# Swapping residues in an antibody Fv against a ferritin-like protein

The starting design is an antibody Fv set against a largely helical, acidic patch on a ferritin-like protein from the Terrabacteria group.

Target: MKLEKEFNEYLADMAVLSIKISNLHWNVVGKNFLAVHKYTEAEYEKAQERMDEVAELIRMFGLVPASTMAEYLQLAHVKEVPSKQYTCAEVLDTLLSDLELVRKTATDLRNAADEEGWFSTVDLLEDHVNDYNKQIWMIKAMLTE

Starting design: VH: QVQLQQSRAELARPGASVKMSCKASGYTFTKARMQWVKQRPGQALEWIGYIDPEDGKTKNNQKFKDKATLTADKSSSTAYMQLSSLTSDDSAVYYCARGGGGFNYWGQGTTLTVSS VL: DIVLTQSPAILSVTPGDSVSLSCRASQSIGDNLHWYQQRSHESPRLLITYATKLKSGIPSRFSGNGSGTDFTLNINSVETEDFGMYFCQQRRNRIWTFGGGTKLEIK

In silico complex, binder last:
Amino acid sequence: MKLEKEFNEYLADMAVLSIKISNLHWNVVGKNFLAVHKYTEAEYEKAQERMDEVAELIRMFGLVPASTMAEYLQLAHVKEVPSKQYTCAEVLDTLLSDLELVRKTATDLRNAADEEGWFSTVDLLEDHVNDYNKQIWMIKAMLTE
Amino acid sequence: QVQLQQSRAELARPGASVKMSCKASGYTFTKARMQWVKQRPGQALEWIGYIDPEDGKTKNNQKFKDKATLTADKSSSTAYMQLSSLTSDDSAVYYCARGGGGFNYWGQGTTLTVSS
Amino acid sequence: DIVLTQSPAILSVTPGDSVSLSCRASQSIGDNLHWYQQRSHESPRLLITYATKLKSGIPSRFSGNGSGTDFTLNINSVETEDFGMYFCQQRRNRIWTFGGGTKLEIK
């Protein structure tokens, strides 16, 4: 399958991001705690959902997706952060940076899939890009003073 | 090469129903949604809805919810649109289309004329 | 619903002129904006996908720019075959909308 490596890297990003957002969700502190805590809950659920969608896409091409934590850590471009307390601003800044990274990856894969004529794959990645655009807009709005 | 071949022009009376077809070739029919678009003479395009041929699920523009019924036949790679309770406002050219990003492949259109 | 507003409604030009067609979205749509040409009595033809990506087989005199809410289709040195209708289209949450169109006509 063409782009197998790139789809596995994107899958790994979803897997790592799912745990990374959980870390931020558990460890956020500050006056906007309730809003950021609730927002990050929605965000790690979305990462888990996308992880499942990308893994199943790879299966539908007849391939076995990367399926272990060791593989995910090796493949992902999203980098973990330490287990510690984070302010609401730190959480939002970290998530914004990661969402911009994965939006670019999804956009590049959407464009590559479009060139290959993989129309159902394009539809899935368009959904991801649209969601990332909305998520990024919301974070930027929350970061605005 | 991708081709979408639509059925012949239709003439119908008010209150009737018509069913038009769009036969796909040059790609795996079940791997993309089939879109339907309306265009009245000299007017803009209106999105009607799509069908996913893999599982038969549809999504319609709310404006066409009770007007258009979308179906597909996997074995013949053909999508269908049935328009019900026809009025003169339904006189238009109807396109099927397919695409990833935008709609990159269009049928030739089926002209529907509803006359009393 | 996301509304796409195209302007001008009619653009009268002489072949060889360069033109810009505008499409404005009622809310941000990122890069999910596509441009179509429709000549008289023909099906629409996709020119530009994702705001800026020129489709294979479309002349390089066509280009697109913009993101968010403001988008432009440019035609450098209009040729006689370019006259017709131009539509923008967006997609959000699997709901597609088209702009009202710009008619490009000979002066």

All structures and binding outcomes here are computed, not measured. Binder residues are marked VH or VL, target residues carry no prefix, and numbering runs sequentially along each chain.

Salt bridges dominate the starting interface. VH R33 pairs with D123, VL D31 with R110, VL K53 with E115, VL K55 with D114, VL R94 with D127, and VL R91 with D123, E126 and D127. VL Y50 lies against R110 and E126, and VH R98 against F119. Each design modifies the parent sequence, meaning the best so far.

1. Problem: How would binding shift with VL G30->K and VL K53->R? Solution: It is predicted to weaken. The CDR-L1 glycine only brushes N133, while the CDR-L2 lysine pairs with E115. The variant has no reliable pose, so neither swap can be singled out.

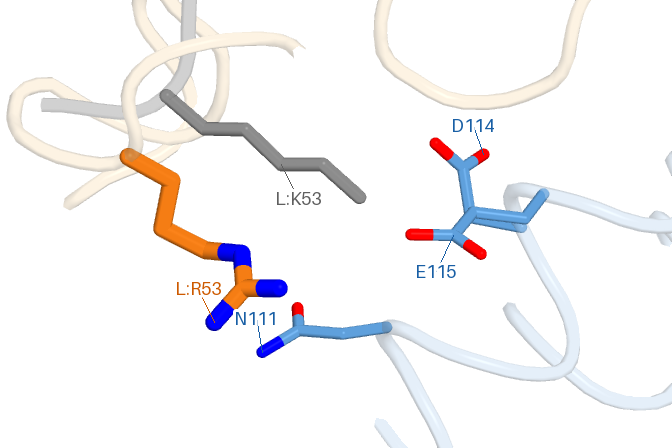
VL K53->R, with the old side chain gray, the new one orange, and target N111, D114 and E115 blue. The close-ups each come from a single predicted structure, whose polar contacts are dashed; the text counts only contacts that most of the models share.

2. Problem: What happens to binding in the VL Y50->N variant? Solution: Predicted binding drops sharply. This CDR-L2 tyrosine rests against R110 and E126 and hydrogen-bonds to the latter. Asparagine probably cannot match the ring's reach and surface, though the new pose is uncertain.

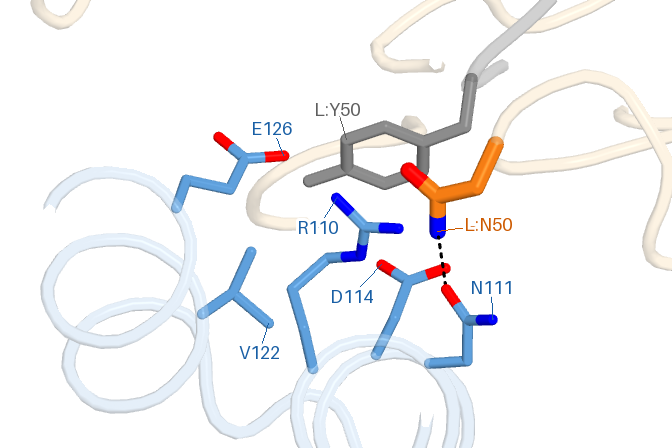
VL Y50->N beside target R110, D114 and E126.

3. Problem: Is binding impaired by VH A32->T? Solution: No, it is predicted to improve. In CDR-H1, alanine grazes F119, and threonine grazes G117 too. The benefit may be indirect: the VH G101 backbone gains a hydrogen bond to D114, and VL R94 settles against D123. The swap joins the parent sequence.

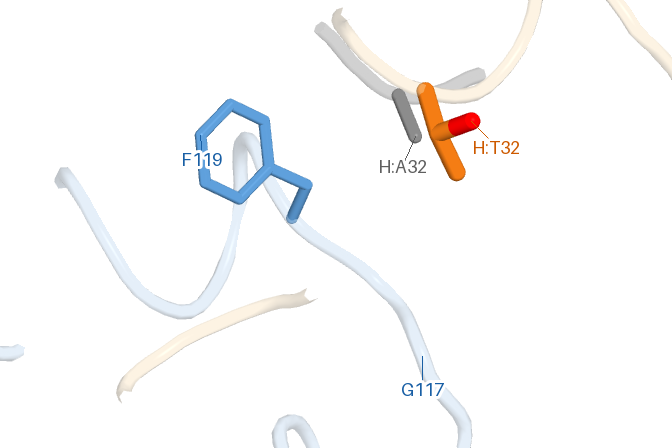
VH A32->T near target G117 and F119, with the old binder laid onto the new pose.

4. Problem: Is VH R33->S a gain-of-affinity swap? Solution: Yes, modelled affinity improves, and the swap is kept. This CDR-H1 position stays against F119 but gives up its D123 salt bridge, and VL R94 loses its bridge to D127. In exchange, VH K31 and VH T32 hydrogen-bond to the backbones of F119 and G117 respectively, and VH Y50 meets F119. A smaller side chain may let the loop sit closer.

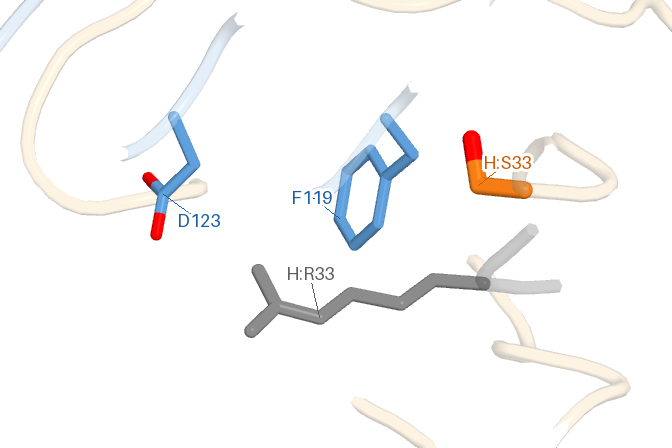
VH R33->S beside target F119 and D123.

5. Problem: Does VH T32->N help, hurt or make no difference? Solution: It hurts predicted binding. Asparagine still lies against G117 but loses threonine's hydrogen bond to that backbone, suggesting that a short hydroxyl side chain fits this loop better than an amide.

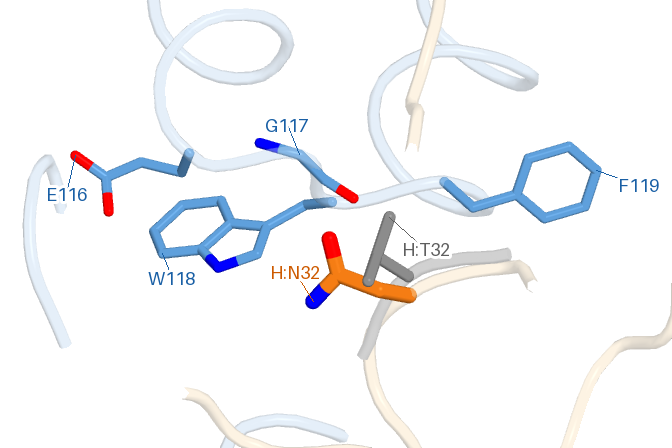
VH T32->N beside target E116, G117 and F119.

6. Problem: How would binding shift if the binder took on VH G102->E? Solution: It is expected to weaken greatly. This CDR-H3 glycine hydrogen-bonds to D114 through its backbone. No dependable pose emerges for glutamate, but repulsion from D114 and E115 is a plausible cause.

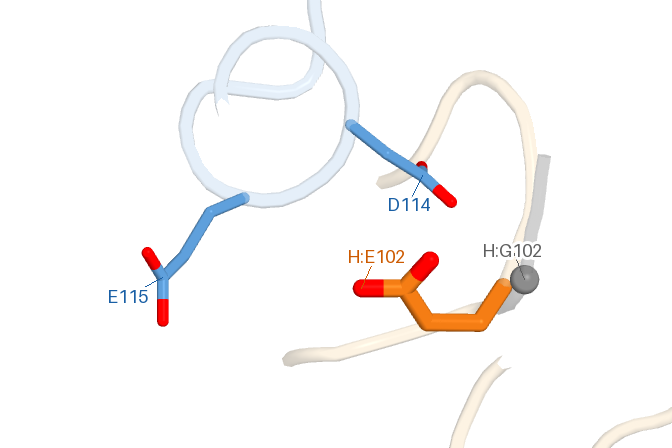
VH G102->E beside target D114 and E115.

7. Problem: What happens to binding with VH G102->Y and VL R91->H? Solution: Computed binding goes down. Tyrosine keeps the backbone bond to D114 and adds hydrogen bonds to E115. In CDR-L3, histidine hydrogen-bonds to E126 but loses arginine's salt bridges to D123 and E126. CDR-H1 also loses bonds to G117 and F119. The losses seem to outweigh the gains, though either swap could be responsible.

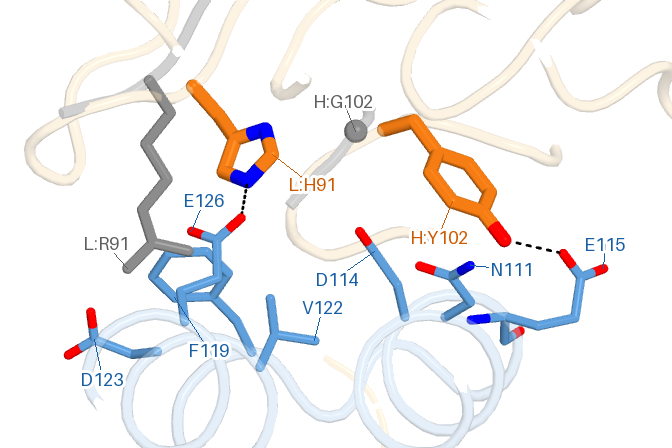
VL R91->H and VH G102->Y among target D114, E115, D123 and E126.

8. Problem: Is binding impaired by VH T32->Y? Solution: Yes, severely, according to the prediction. Tyrosine contacts G117 without threonine's hydrogen bond, and the backbone bonds from VH K31 to F119 and VH G102 to D114 vanish. The bulky ring may wedge the loops away from the target.

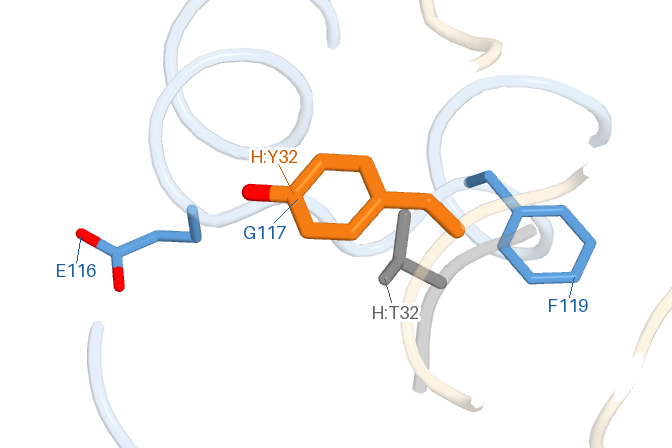
VH T32->Y beside target E116, G117 and F119.

9. Problem: Do VH T32->S and VH D52->E together raise affinity? Solution: Yes, predicted affinity rises. Serine preserves the G117 hydrogen bond, while the longer glutamate in CDR-H2 rests on F119, which aspartate only skims. VH K31 gains a bond to the M60 backbone, and VH R98 to those of E115 and E116, although VL K53 loses its E115 salt bridge. Both swaps enter the parent sequence, their separate contributions unknown.

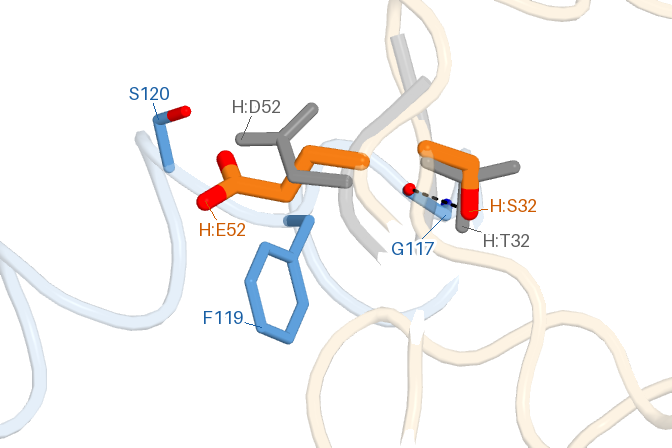
VH T32->S and VH D52->E near target G117, F119 and S120.

10. Problem: Is VL Y50->H helpful, harmful or neutral? Solution: It is very harmful to modelled binding. Histidine hydrogen-bonds to R110 and E126 but lacks tyrosine's packing against E126. VL R91 also stops packing there, and VH K31 and VH E52 lose contacts with F119. Polar bonds apparently cannot replace the larger ring's fit.

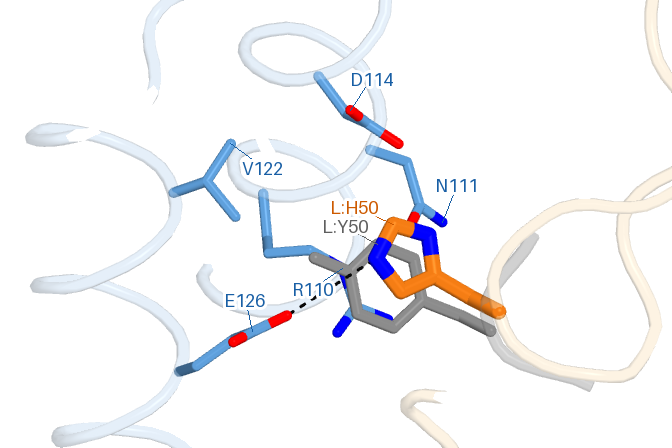
VL Y50->H beside target R110, D114 and E126.

11. Problem: How would binding shift with VL R94->S? Solution: It is predicted to weaken sharply. This CDR-L3 arginine lies along F119 and pairs with D123, whereas short, uncharged serine hardly reaches either. VH K31 also loses its hold on M60, F61 and F119, suggesting that the arginine steadies the wider interface.

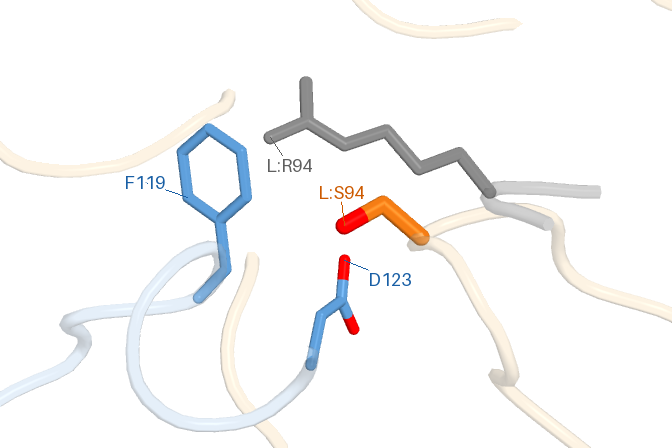
VL R94->S near target F119 and D123, with the old binder laid onto the new pose.

12. Problem: What happens to binding with VH R98->E and VL K55->R? Solution: Predicted binding falls. The CDR-H3 charge reversal removes hydrogen bonds to the E115 and E116 backbones, whose carbonyls need a donor that glutamate lacks. In CDR-L2, lysine's E115 salt bridge gives way to an arginine with no lasting contact. Either loss could explain the decline.

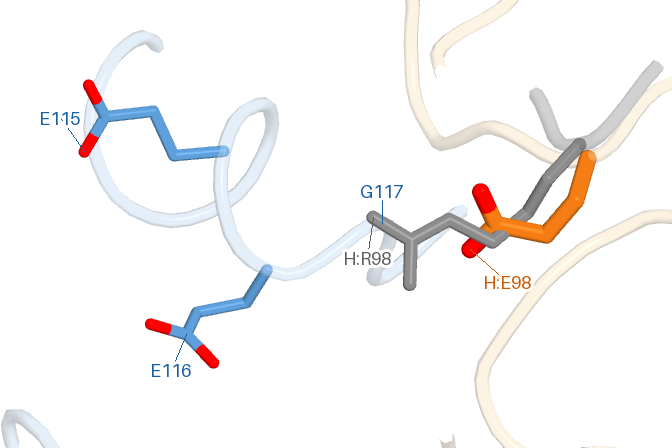
VH R98->E beside target E115, E116 and G117.

13. Problem: Is binding impaired by VL K53->H? Solution: No, computed binding is roughly preserved. The lysine leans on N111, while histidine only brushes N111 and E115. With this position's salt bridge already gone, there may be little to lose. The parent sequence keeps lysine.

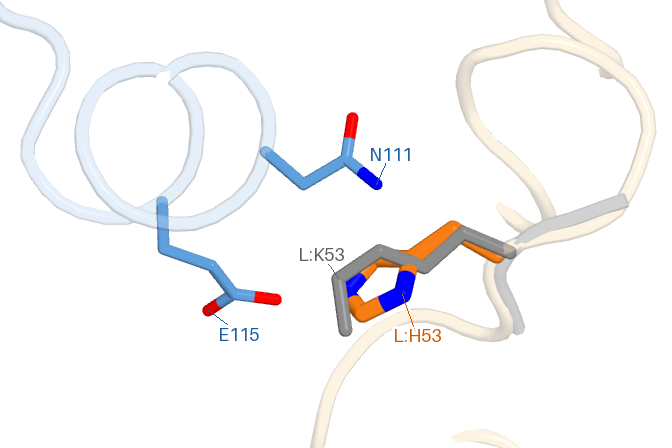
VL K53->H beside target N111 and E115.

14. Problem: Do VL T49->K and VL R94->V bring a gain in affinity? Solution: No, expected affinity drops steeply. The framework threonine scarcely reaches D114, and lysine forms salt bridges with both D114 and E115. Valine, however, abandons arginine's contacts with F119 and D123. The pose shifts, and VH contacts with M60, F61 and F119 are lost. This resembles design 11, but the lysine's own effect is unresolved.

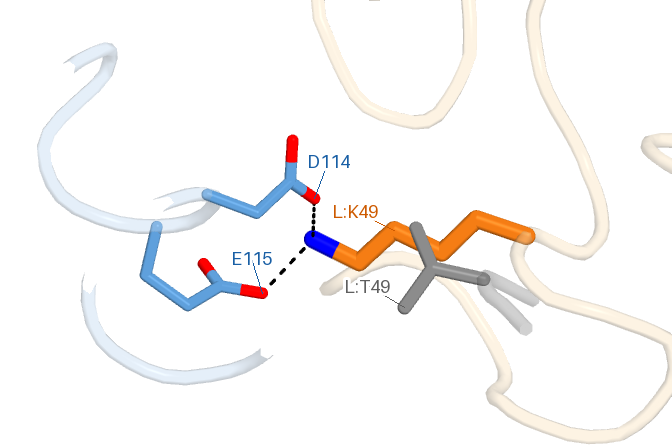
VL T49->K beside target D114 and E115.

15. Problem: Do VH R98->H and VL Y50->L help, hurt or change nothing? Solution: They hurt predicted binding badly. The swaps remove the arginine bonded to the E115 and E116 backbones and the ring spanning R110, D114 and E126. Without a trustworthy pose, contacts cannot apportion the damage.

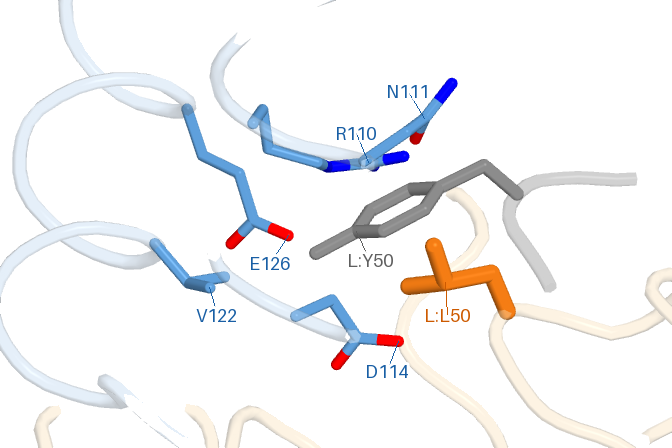
VL Y50->L beside target R110, D114 and E126.

16. Problem: How would binding shift with VH G100->Q? Solution: It is expected to weaken greatly. This CDR-H3 glycine lightly touches D114, G117, W118, F119 and V122. So many neighbours may leave no room for glutamine, though the variant cannot be placed reliably.

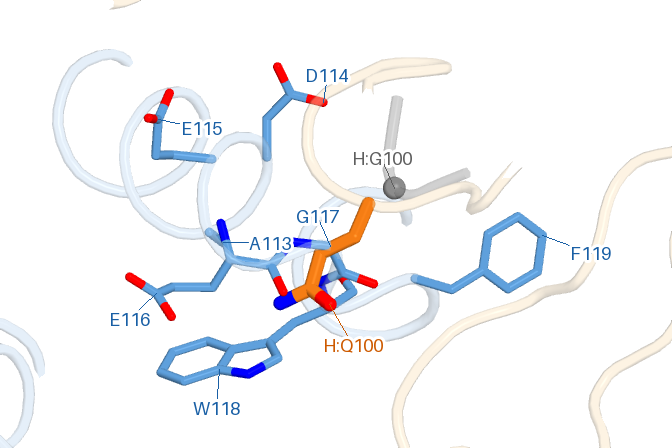
VH G100->Q laid onto the earlier design's pose, near target D114, G117 and F119.

17. Problem: What happens to binding in the VH G100->K variant? Solution: Modelled binding plunges, again without a reliable pose. Positive charge might suit nearby D114, yet lysine fares poorly just as neutral glutamine does. The loop probably needs glycine's small size or backbone flexibility.

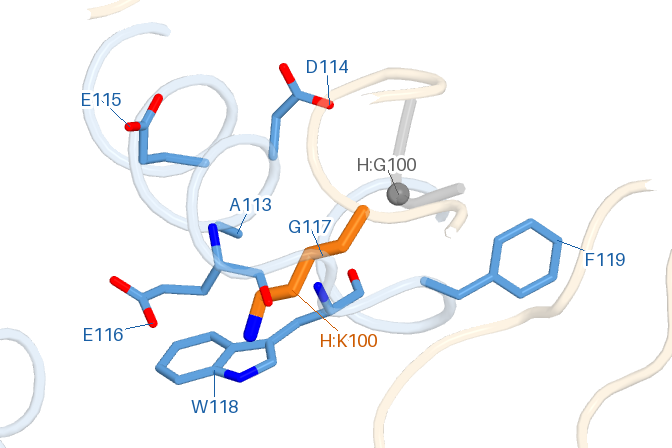
VH G100->K laid onto the earlier design's pose, near target D114, G117 and F119.

The best overall is design 9, predicted to bind far better than the start. Its net changes are VH A32->S, VH R33->S and VH D52->E.

Final design: VH: QVQLQQSRAELARPGASVKMSCKASGYTFTKSSMQWVKQRPGQALEWIGYIEPEDGKTKNNQKFKDKATLTADKSSSTAYMQLSSLTSDDSAVYYCARGGGGFNYWGQGTTLTVSS VL: DIVLTQSPAILSVTPGDSVSLSCRASQSIGDNLHWYQQRSHESPRLLITYATKLKSGIPSRFSGNGSGTDFTLNINSVETEDFGMYFCQQRRNRIWTFGGGTKLEIK

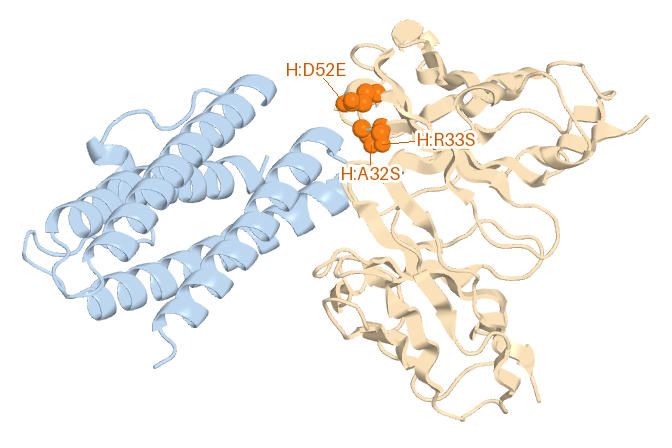
The final complex, with the target pale blue, the binder pale orange, and side chains that differ from the start as orange spheres.

For this target, the predictions favor a close fit around G117 and F119. That means a small hydroxyl side chain at VH 32, serine over arginine at VH 33, and VH Y50, VH E52, VL R94 and VL W96 gathered around F119. VH K31 and VH R98 add hydrogen bonds to the target backbone, while glycine-rich CDR-H3 bonds to D114 through its own.

Along the helices, they favor tyrosine at VL 50, arginines at VL 91 and VL 94 facing the D123 and E126 patch, and lysine at VL 55 facing E115, although VL 91, VL 55 and VH 98 are changed only in paired swaps. They disfavor long side chains at VH 100, an acid at VH 102, bulk at VH 32, and trading VL Y50 or VL R94 for something smaller.